User: How does a nanobody grip a site where hydrophobic strand residues lie beside loops rich in aspartate? It has to cover the nonpolar surface while satisfying nearby charges and backbone groups. The target is an FHA domain-containing protein from Pseudomonadota.

Target sequence: MAILAQLVDDVVVSKFDLKPGQLTIGRHPDNDVMIDDISVSGHHAVIEVVSSKYLDGALEFFIVDKGSKNGTFINEQSVNERERLVDGDVVRLAWNKFKLIDDGGNQLASTAHVLQ

Starting nanobody: QVQLQESGGGLVQAGGSLRLSCTTSGFTISTSVLSWFRQAPGEEREFVGAIIGYGGITDYADSVEGRFTISRDNAKNTFYLQMNSLKTEDTAVYYCARREPLSGGYIFSKSDTVWGQGTQVTVSS

A model of the two together, with the target as the first chain:
């Protein structure tokens, strides 16, 4: 299960499912995630979601900055063009923060669930 | 339940004009993304234009920029597509669509789009 979670004041306020393919993000209405904020470029960034060829059911994530005016950041580090995302990374498009949450690769496939 | 209904489609000669209406029920449309799309036979649905959120900023596909205008009437829960200088390639089924802002107030998901039933526009040469 993987989601991109919108953060406002560090609180999750919206969630977007991450499935194999692309999730387009920007101010233009044709994006999968549209942000009505003039600081965000029309076609700001894309999250690429790729099925792992080595671990069945696992996903790999990348963020691609599409030449944004105000930048794309991972944990406050600028994205030049394309960078890998991992669980827990905070992605910022201009002033808009999101968190990648991927628990699909952390499932207890070989360990029993223990209460307490 | 939110419903959208297009009206105003029909047959028009190239160079002519047509105005489509989309009437919504229930919710206030002033904070919504209100969009028009079109689909020609055998093609995917294509973005035409939108009027966006509280500010009412409009945006258009390159193919219709300067010819089409979107407006809304919040009191009537209706928004419009004014189509001028129509071309035969504008022939399509036109759909209106609506998205509400998510909990963040200014972020919208394409997957939350509510679609109208469509209205046929045919532009003859």
């Amino acid at each position: 299960m993987a989601i991109l979670a919108q953060l406002v004041d560090d609180v999750v306020v919206s969630k977007f499912d991450l499935k194999p393919g692309q999730l387009t993000i920007g101010r233009h209405p044709d994006n999968d995630v549209m942000i009505d904020d003039i600081s965000v470029s029309g076609h700001h960034a894309v999250i690429e979601v790729v099925s792992s060829k080595y671990l069945d059911g696992a996903l790999e994530f990348f963020i691609v900055d599409k030449g944004s005016k105000n930048g794309t950041f991972i944990n406050e580090q600028s994205v030049n063009e394309r960078e890998r995302l991992v669980d827990g990374d905070v992605v910022r498009l201009a002033w808009n923060k999101f968190k990648l949450i991927d628990d699909g690769g952390n499932q207890l496939a070989s360990t029993a669930h223990v209460l307490q | 339940q939110v419903q959208l209904q297009e009206s105003g489609g029909g047959l028009v000669q190239a160079g002519g004009s047509l105005r489509l209406s989309c009437t919504t029920s229930g919710f206030t449309i002033s904070t919504s993304v209100l969009s028009w799309f079109r689909q020609a036979p055998g093609e995917e649905r294509e973005f035409v234009g939108a009027i966006i959120g509280y500010g009412g900023i409009t945006d258009y596909a390159d193919s219709v920029e300067g010819r089409f205008t979107i407006s809304r009437d919040n009191a009537k829960n209706t928004f419009y597509l004014q189509m001028n200088s129509l071309k035969t390639e504008d022939t399509a089924v036109y759909y209106c669509a609506r998205r509400e802002p998510l909990s963040g107030g200014y972020i919208f998901s394409k997957s939350d789009t509510v679609w109208g039933q469509g209205t046929q526009v045919t532009v003859s040469s």

Advisor: The starting binder lays CDR3 along the target's strands, while CDR2 and framework residue F47 meet the loop around target P29. Every structure and binding outcome here is computed rather than measured. Numbering runs sequentially along each chain, with no antibody scheme. Each variant is compared with the baseline, the best design so far.

User: What does I107M do in CDR3?

Advisor: Predicted affinity is essentially unchanged. Binder I107 rests against target Q6, F16, I35 and F98, and methionine keeps those contacts while also reaching N96. This largely hydrophobic patch seems to accept either a branched or a flexible nonpolar side chain. The baseline keeps isoleucine.

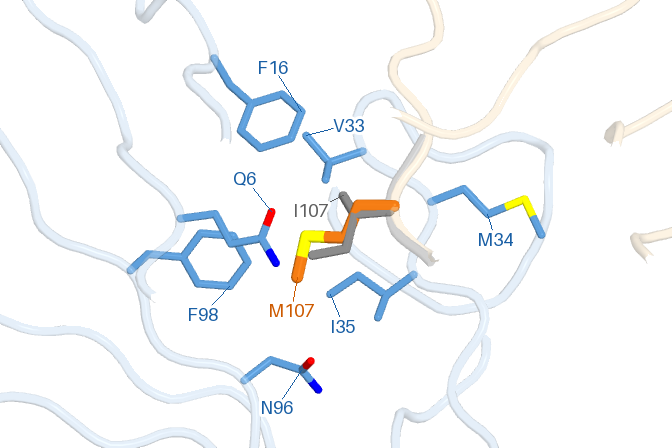
I107M is shown with the old side chain gray, the new one orange and target residues, including Q6, F16, I35 and F98, blue. In every panel, a dashed line is a polar contact in that particular model; only those that persist from model to model count as bonds in the text.

User: What about L102S together with Y106L, both in CDR3?

Advisor: The pair gives much lower predicted affinity. In the baseline, binder L102 covers target S14 and F16. Binder Y106 lies against target I35 and N96, hydrogen-bonds to N96 and pairs its backbone with that of D36. The variant has no reliable pose, and this result alone cannot apportion the loss.

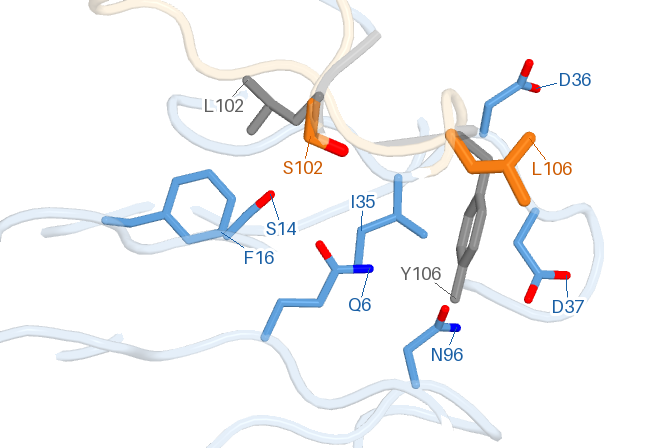
L102S and Y106L appear with target S14, F16, I35, D36 and N96.

User: And Y106L alone?

Advisor: Predicted affinity is lower, and the binder cannot be placed with confidence. Leucine is still hydrophobic, but it lacks tyrosine's flat ring and hydroxyl, which probably suit the mixed surface of target I35 and N96.

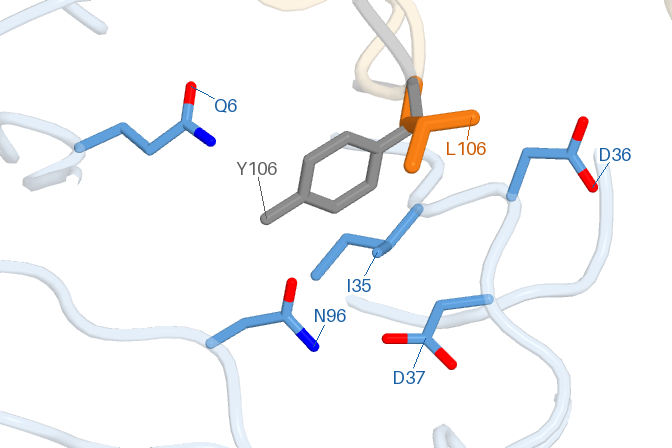
Y106L is drawn beside target I35, D36 and N96.

User: How does L102S fare alone?

Advisor: It also lowers predicted affinity. The new contacts are uncertain, but a small polar serine would plausibly cover target F16 less well than leucine does. Each single substitution costs less than the pair, so both appear to contribute to that loss.

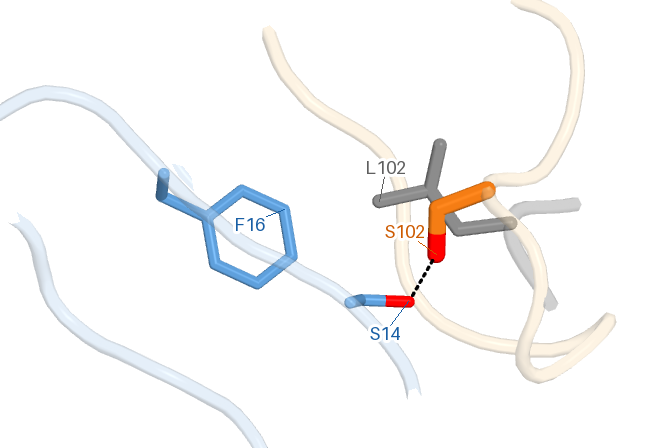
L102S is shown with target S14 and F16.

User: What happens with F108M in CDR3?

Advisor: Predicted affinity is far lower. Binder F108 touches target M34 and shares a backbone hydrogen bond with it. Methionine could make the same backbone bond, so the ring's shape may be what supports this stretch of CDR3, although there is no dependable pose to check that against.

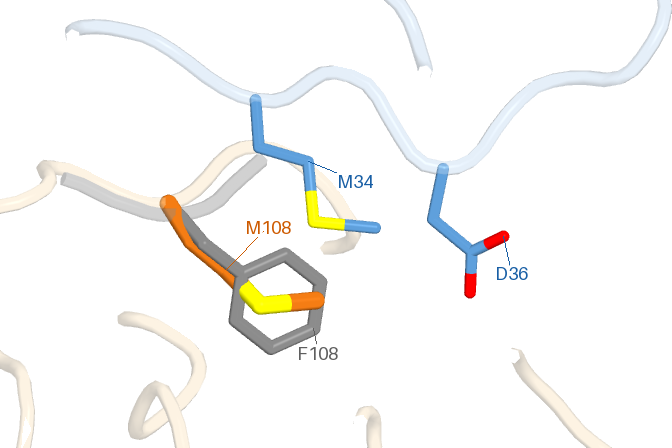
F108M appears beside target M34 and D36.

User: And K110G, further along that loop?

Advisor: This variant has much lower predicted affinity. Binder K110 forms a salt bridge with target D30, touches N31 and D32, and pairs with the D32 backbone. How the glycine variant sits is unresolved, but it removes a positive charge from an acidic neighborhood and may loosen the binder's backbone.

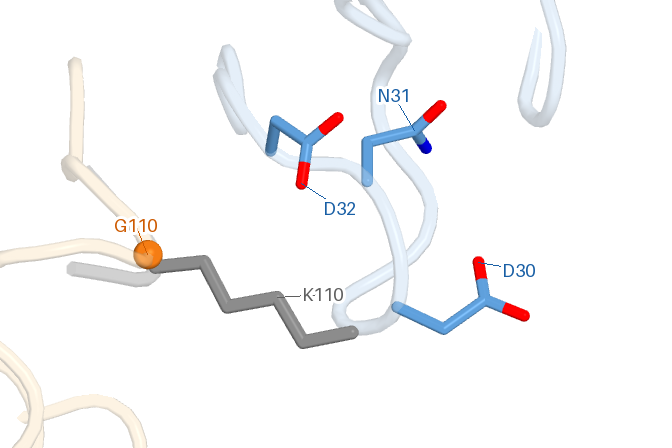
K110G is drawn with target D30, N31 and D32.

User: Suppose L102S is combined with Y106F.

Advisor: Predicted affinity comes out far lower, with no trustworthy pose. The binder keeps a ring at 106 but loses its hydroxyl, along with the leucine over target F16. The drop exceeds that for L102S alone, suggesting that the hydroxyl matters.

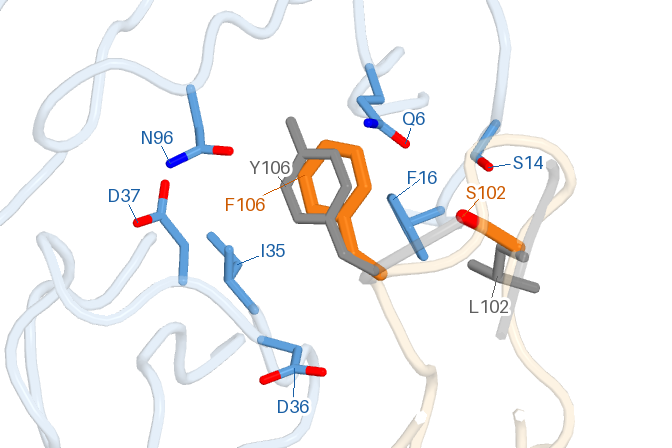
L102S and Y106F are shown with target S14, F16, I35 and N96.

User: What does A50K do in CDR2?

Advisor: It sharply lowers predicted affinity. Binder A50 sits against target P29, where there is probably little room for a long, charged side chain. Crowding remains an inference, because lysine's placement is uncertain.

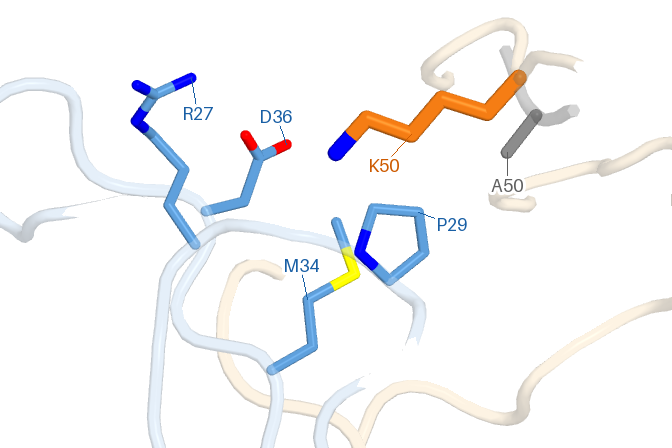
A50K appears with target R27, P29, M34 and D36.

User: How about Y106F by itself?

Advisor: Predicted affinity is lower, and no clear binding arrangement emerges. Only the hydroxyl is removed, so losing the hydrogen bond to target N96 is a likely cause. That also fits Y106L, since neither replacement has a polar tip.

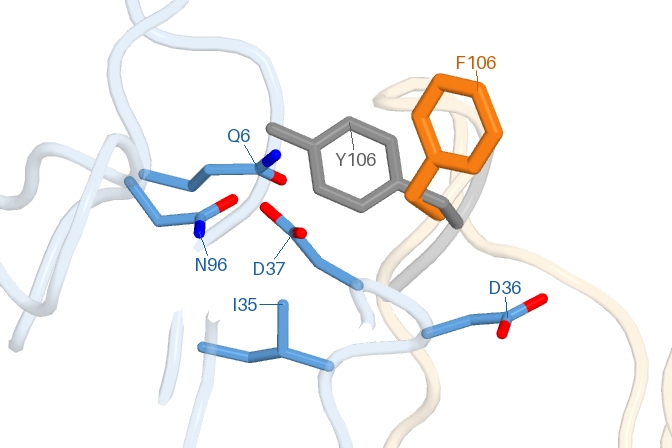
Y106F is drawn beside target Q6, I35 and N96.

User: What follows from R99S in CDR3?

Advisor: The result is much lower predicted affinity. Binder R99 hydrogen-bonds to the backbone of target P29. Serine is probably too short to reach it, though the variant's contacts cannot be assigned reliably.

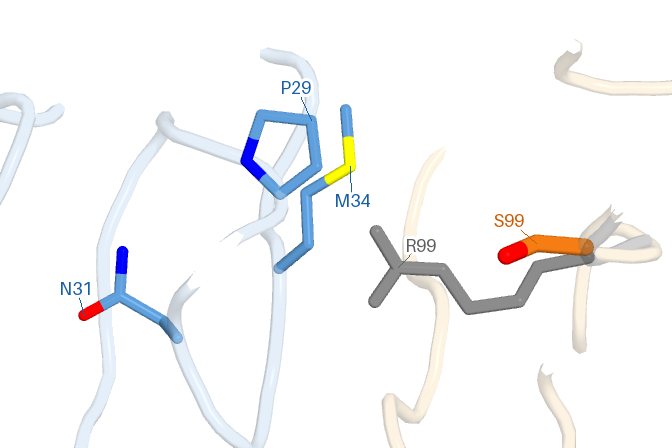
R99S is shown with target P29, N31 and M34.

User: And I52M in CDR2?

Advisor: Predicted affinity is lower with methionine. Binder I52 touches target P29, M34 and D36, whereas the variant has no well-defined pose. Both residues are nonpolar, so the longer, unbranched shape may be the difficulty.

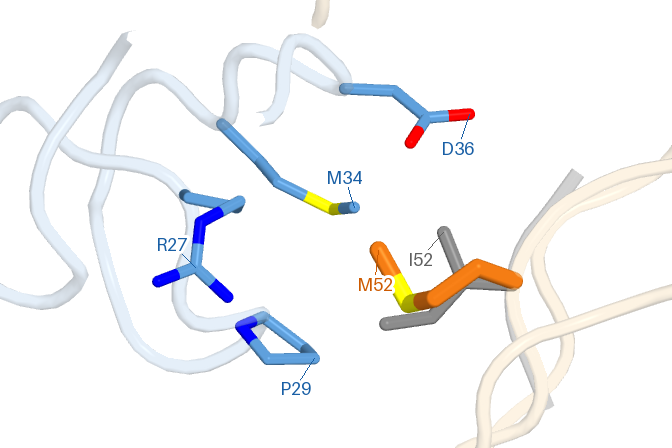
I52M, laid onto the earlier design's pose, appears with target P29, M34 and D36.

User: What if CDR3 takes R99K and L102T together?

Advisor: Predicted affinity is far lower, and the new contacts are unclear. Lysine keeps the charge but lacks arginine's guanidinium group for bonding to the target P29 backbone. Threonine offers target F16 less nonpolar surface than leucine. Either or both could be responsible, and the starting design remains the baseline.

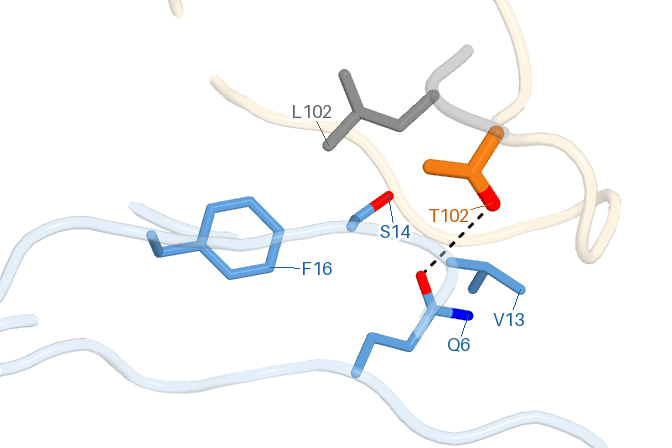
L102T is drawn with target V13, S14 and F16.

User: How does I57R in CDR2 fare alongside I107M?

Advisor: Predicted affinity is much higher, and both substitutions enter the baseline. Binder I57 has no steady target contact. Arginine forms a salt bridge with target D36, lies against target R27 and hydrogen-bonds to its backbone, despite their like charges. Binder M107 again adds target N96, and binder D59 gains contact with target P29. Since I107M alone changes little, arginine probably supplies the gain, though the two could cooperate.

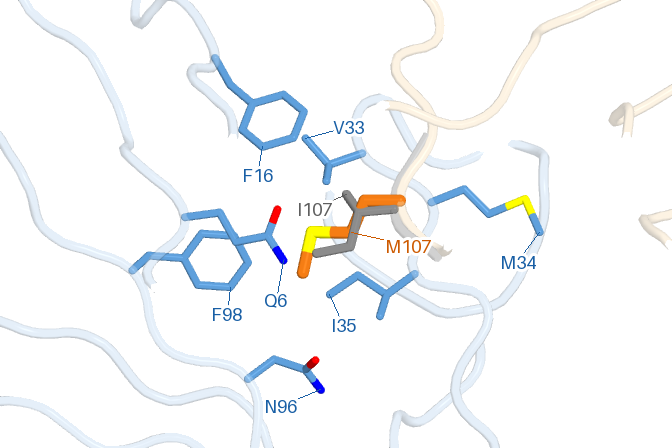
I107M is shown among target Q6, F16, I35, N96 and F98.

User: From there, what about R57S with S103G in CDR3?

Advisor: Together they lower predicted affinity, so neither is kept. Binder S57 loses arginine's contacts with target R27 and D36. At binder position 103, serine's hydrogen bond to the target V13 backbone gives way to one from glycine's backbone to target S14. Elsewhere, binder I52 gains contact with target D36, and binder D59 loses its packing against target H28. Losing arginine is a plausible cause, but the two effects are not separated.

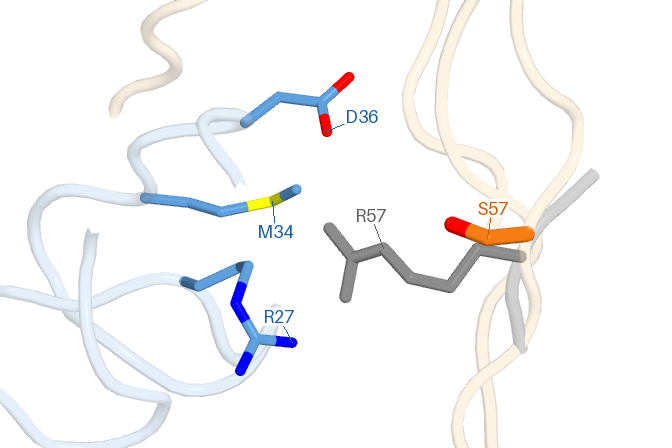
R57S appears beside target R27, M34 and D36.

User: What does D59W do in CDR2?

Advisor: Predicted affinity is higher, and W59 joins the baseline. Aspartate touches target H28 and P29, and tryptophan extends that contact to R27. Its broad ring probably covers this loop better, and removing a negative charge near an acidic site may help. Binder Y106 also gains packing against target D36 and D37, while binder R57 loses its hydrogen bond and packing with target R27.

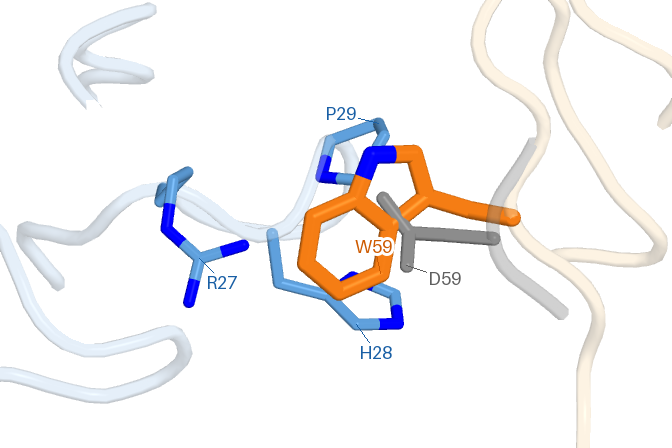
D59W is drawn with target R27, H28 and P29.

User: And W59Y combined with S109F in CDR3?

Advisor: That combination has lower predicted affinity, and the baseline stands. Binder Y59 still touches target H28 and P29, and trades packing against R27 for a hydrogen bond. Binder F109 keeps serine's contact with target F16 and adds target D32 and V33. However, binder Y106 loses packing against target D37, as does binder K110 against target D30. The smaller ring at 59 or the extra bulk at 109 could be responsible.

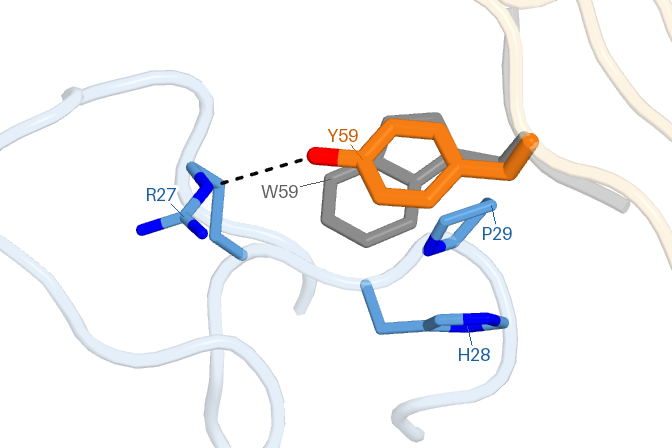
W59Y is shown beside target R27, H28 and P29.

User: What happens with I52L in CDR2?

Advisor: Leucine gives higher predicted affinity and is carried forward. Binder I52 rests against target P29 and M34, while leucine only grazes M34 and D36, so its own contacts do not explain the gain. Binder Y54 gains a hydrogen bond to target D36, binder W59 exchanges target R27 for M34, and binder Y106 loses target D37. Leucine may let its neighbors settle more favorably in a way that methionine does not.

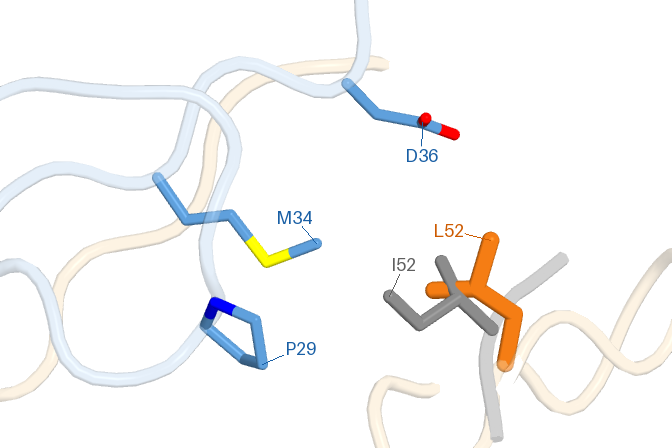
I52L appears with target P29, M34 and D36.

User: Which design is best overall?

Advisor: It carries I52L, I57R, D59W and I107M, with a confidently modelled interface and much higher predicted affinity than the start.

Its sequence: QVQLQESGGGLVQAGGSLRLSCTTSGFTISTSVLSWFRQAPGEEREFVGAILGYGGRTWYADSVEGRFTISRDNAKNTFYLQMNSLKTEDTAVYYCARREPLSGGYMFSKSDTVWGQGTQVTVSS

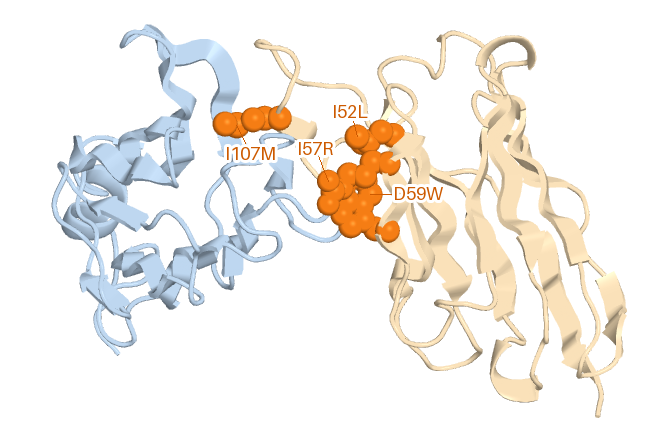
The whole complex is shown with the target pale blue, the binder pale orange and the side chains that differ from the start as orange spheres.

User: So what does this target want from a binder?

Advisor: The predictions favor a CDR3 whose backbone at 106, 108 and 110 pairs with target D36, M34 and D32. On the binder, they prefer tyrosine at 106 to bond with target N96, phenylalanine at 108 against M34, and lysine at 110 beside D30. They also favor arginine at binder position 99 to reach the target P29 backbone, and leucine at 102 over target F16. Binder position 107 accepts isoleucine or methionine.

In CDR2, the predictions favor a small alanine at 50, leucine at 52 and a broad tryptophan at 59 over target H28 and P29. Arginine at binder position 57 also appears useful, although the best design's contacts do not show why: its salt bridge is absent there, and binder Y54 hydrogen-bonds to target D36.

For predicted affinity, the binder changes to avoid are lysine at 50, methionine at 52 or 108, serine at 102, loss of the hydroxyl at 106, and short, uncharged replacements at 99 or 110.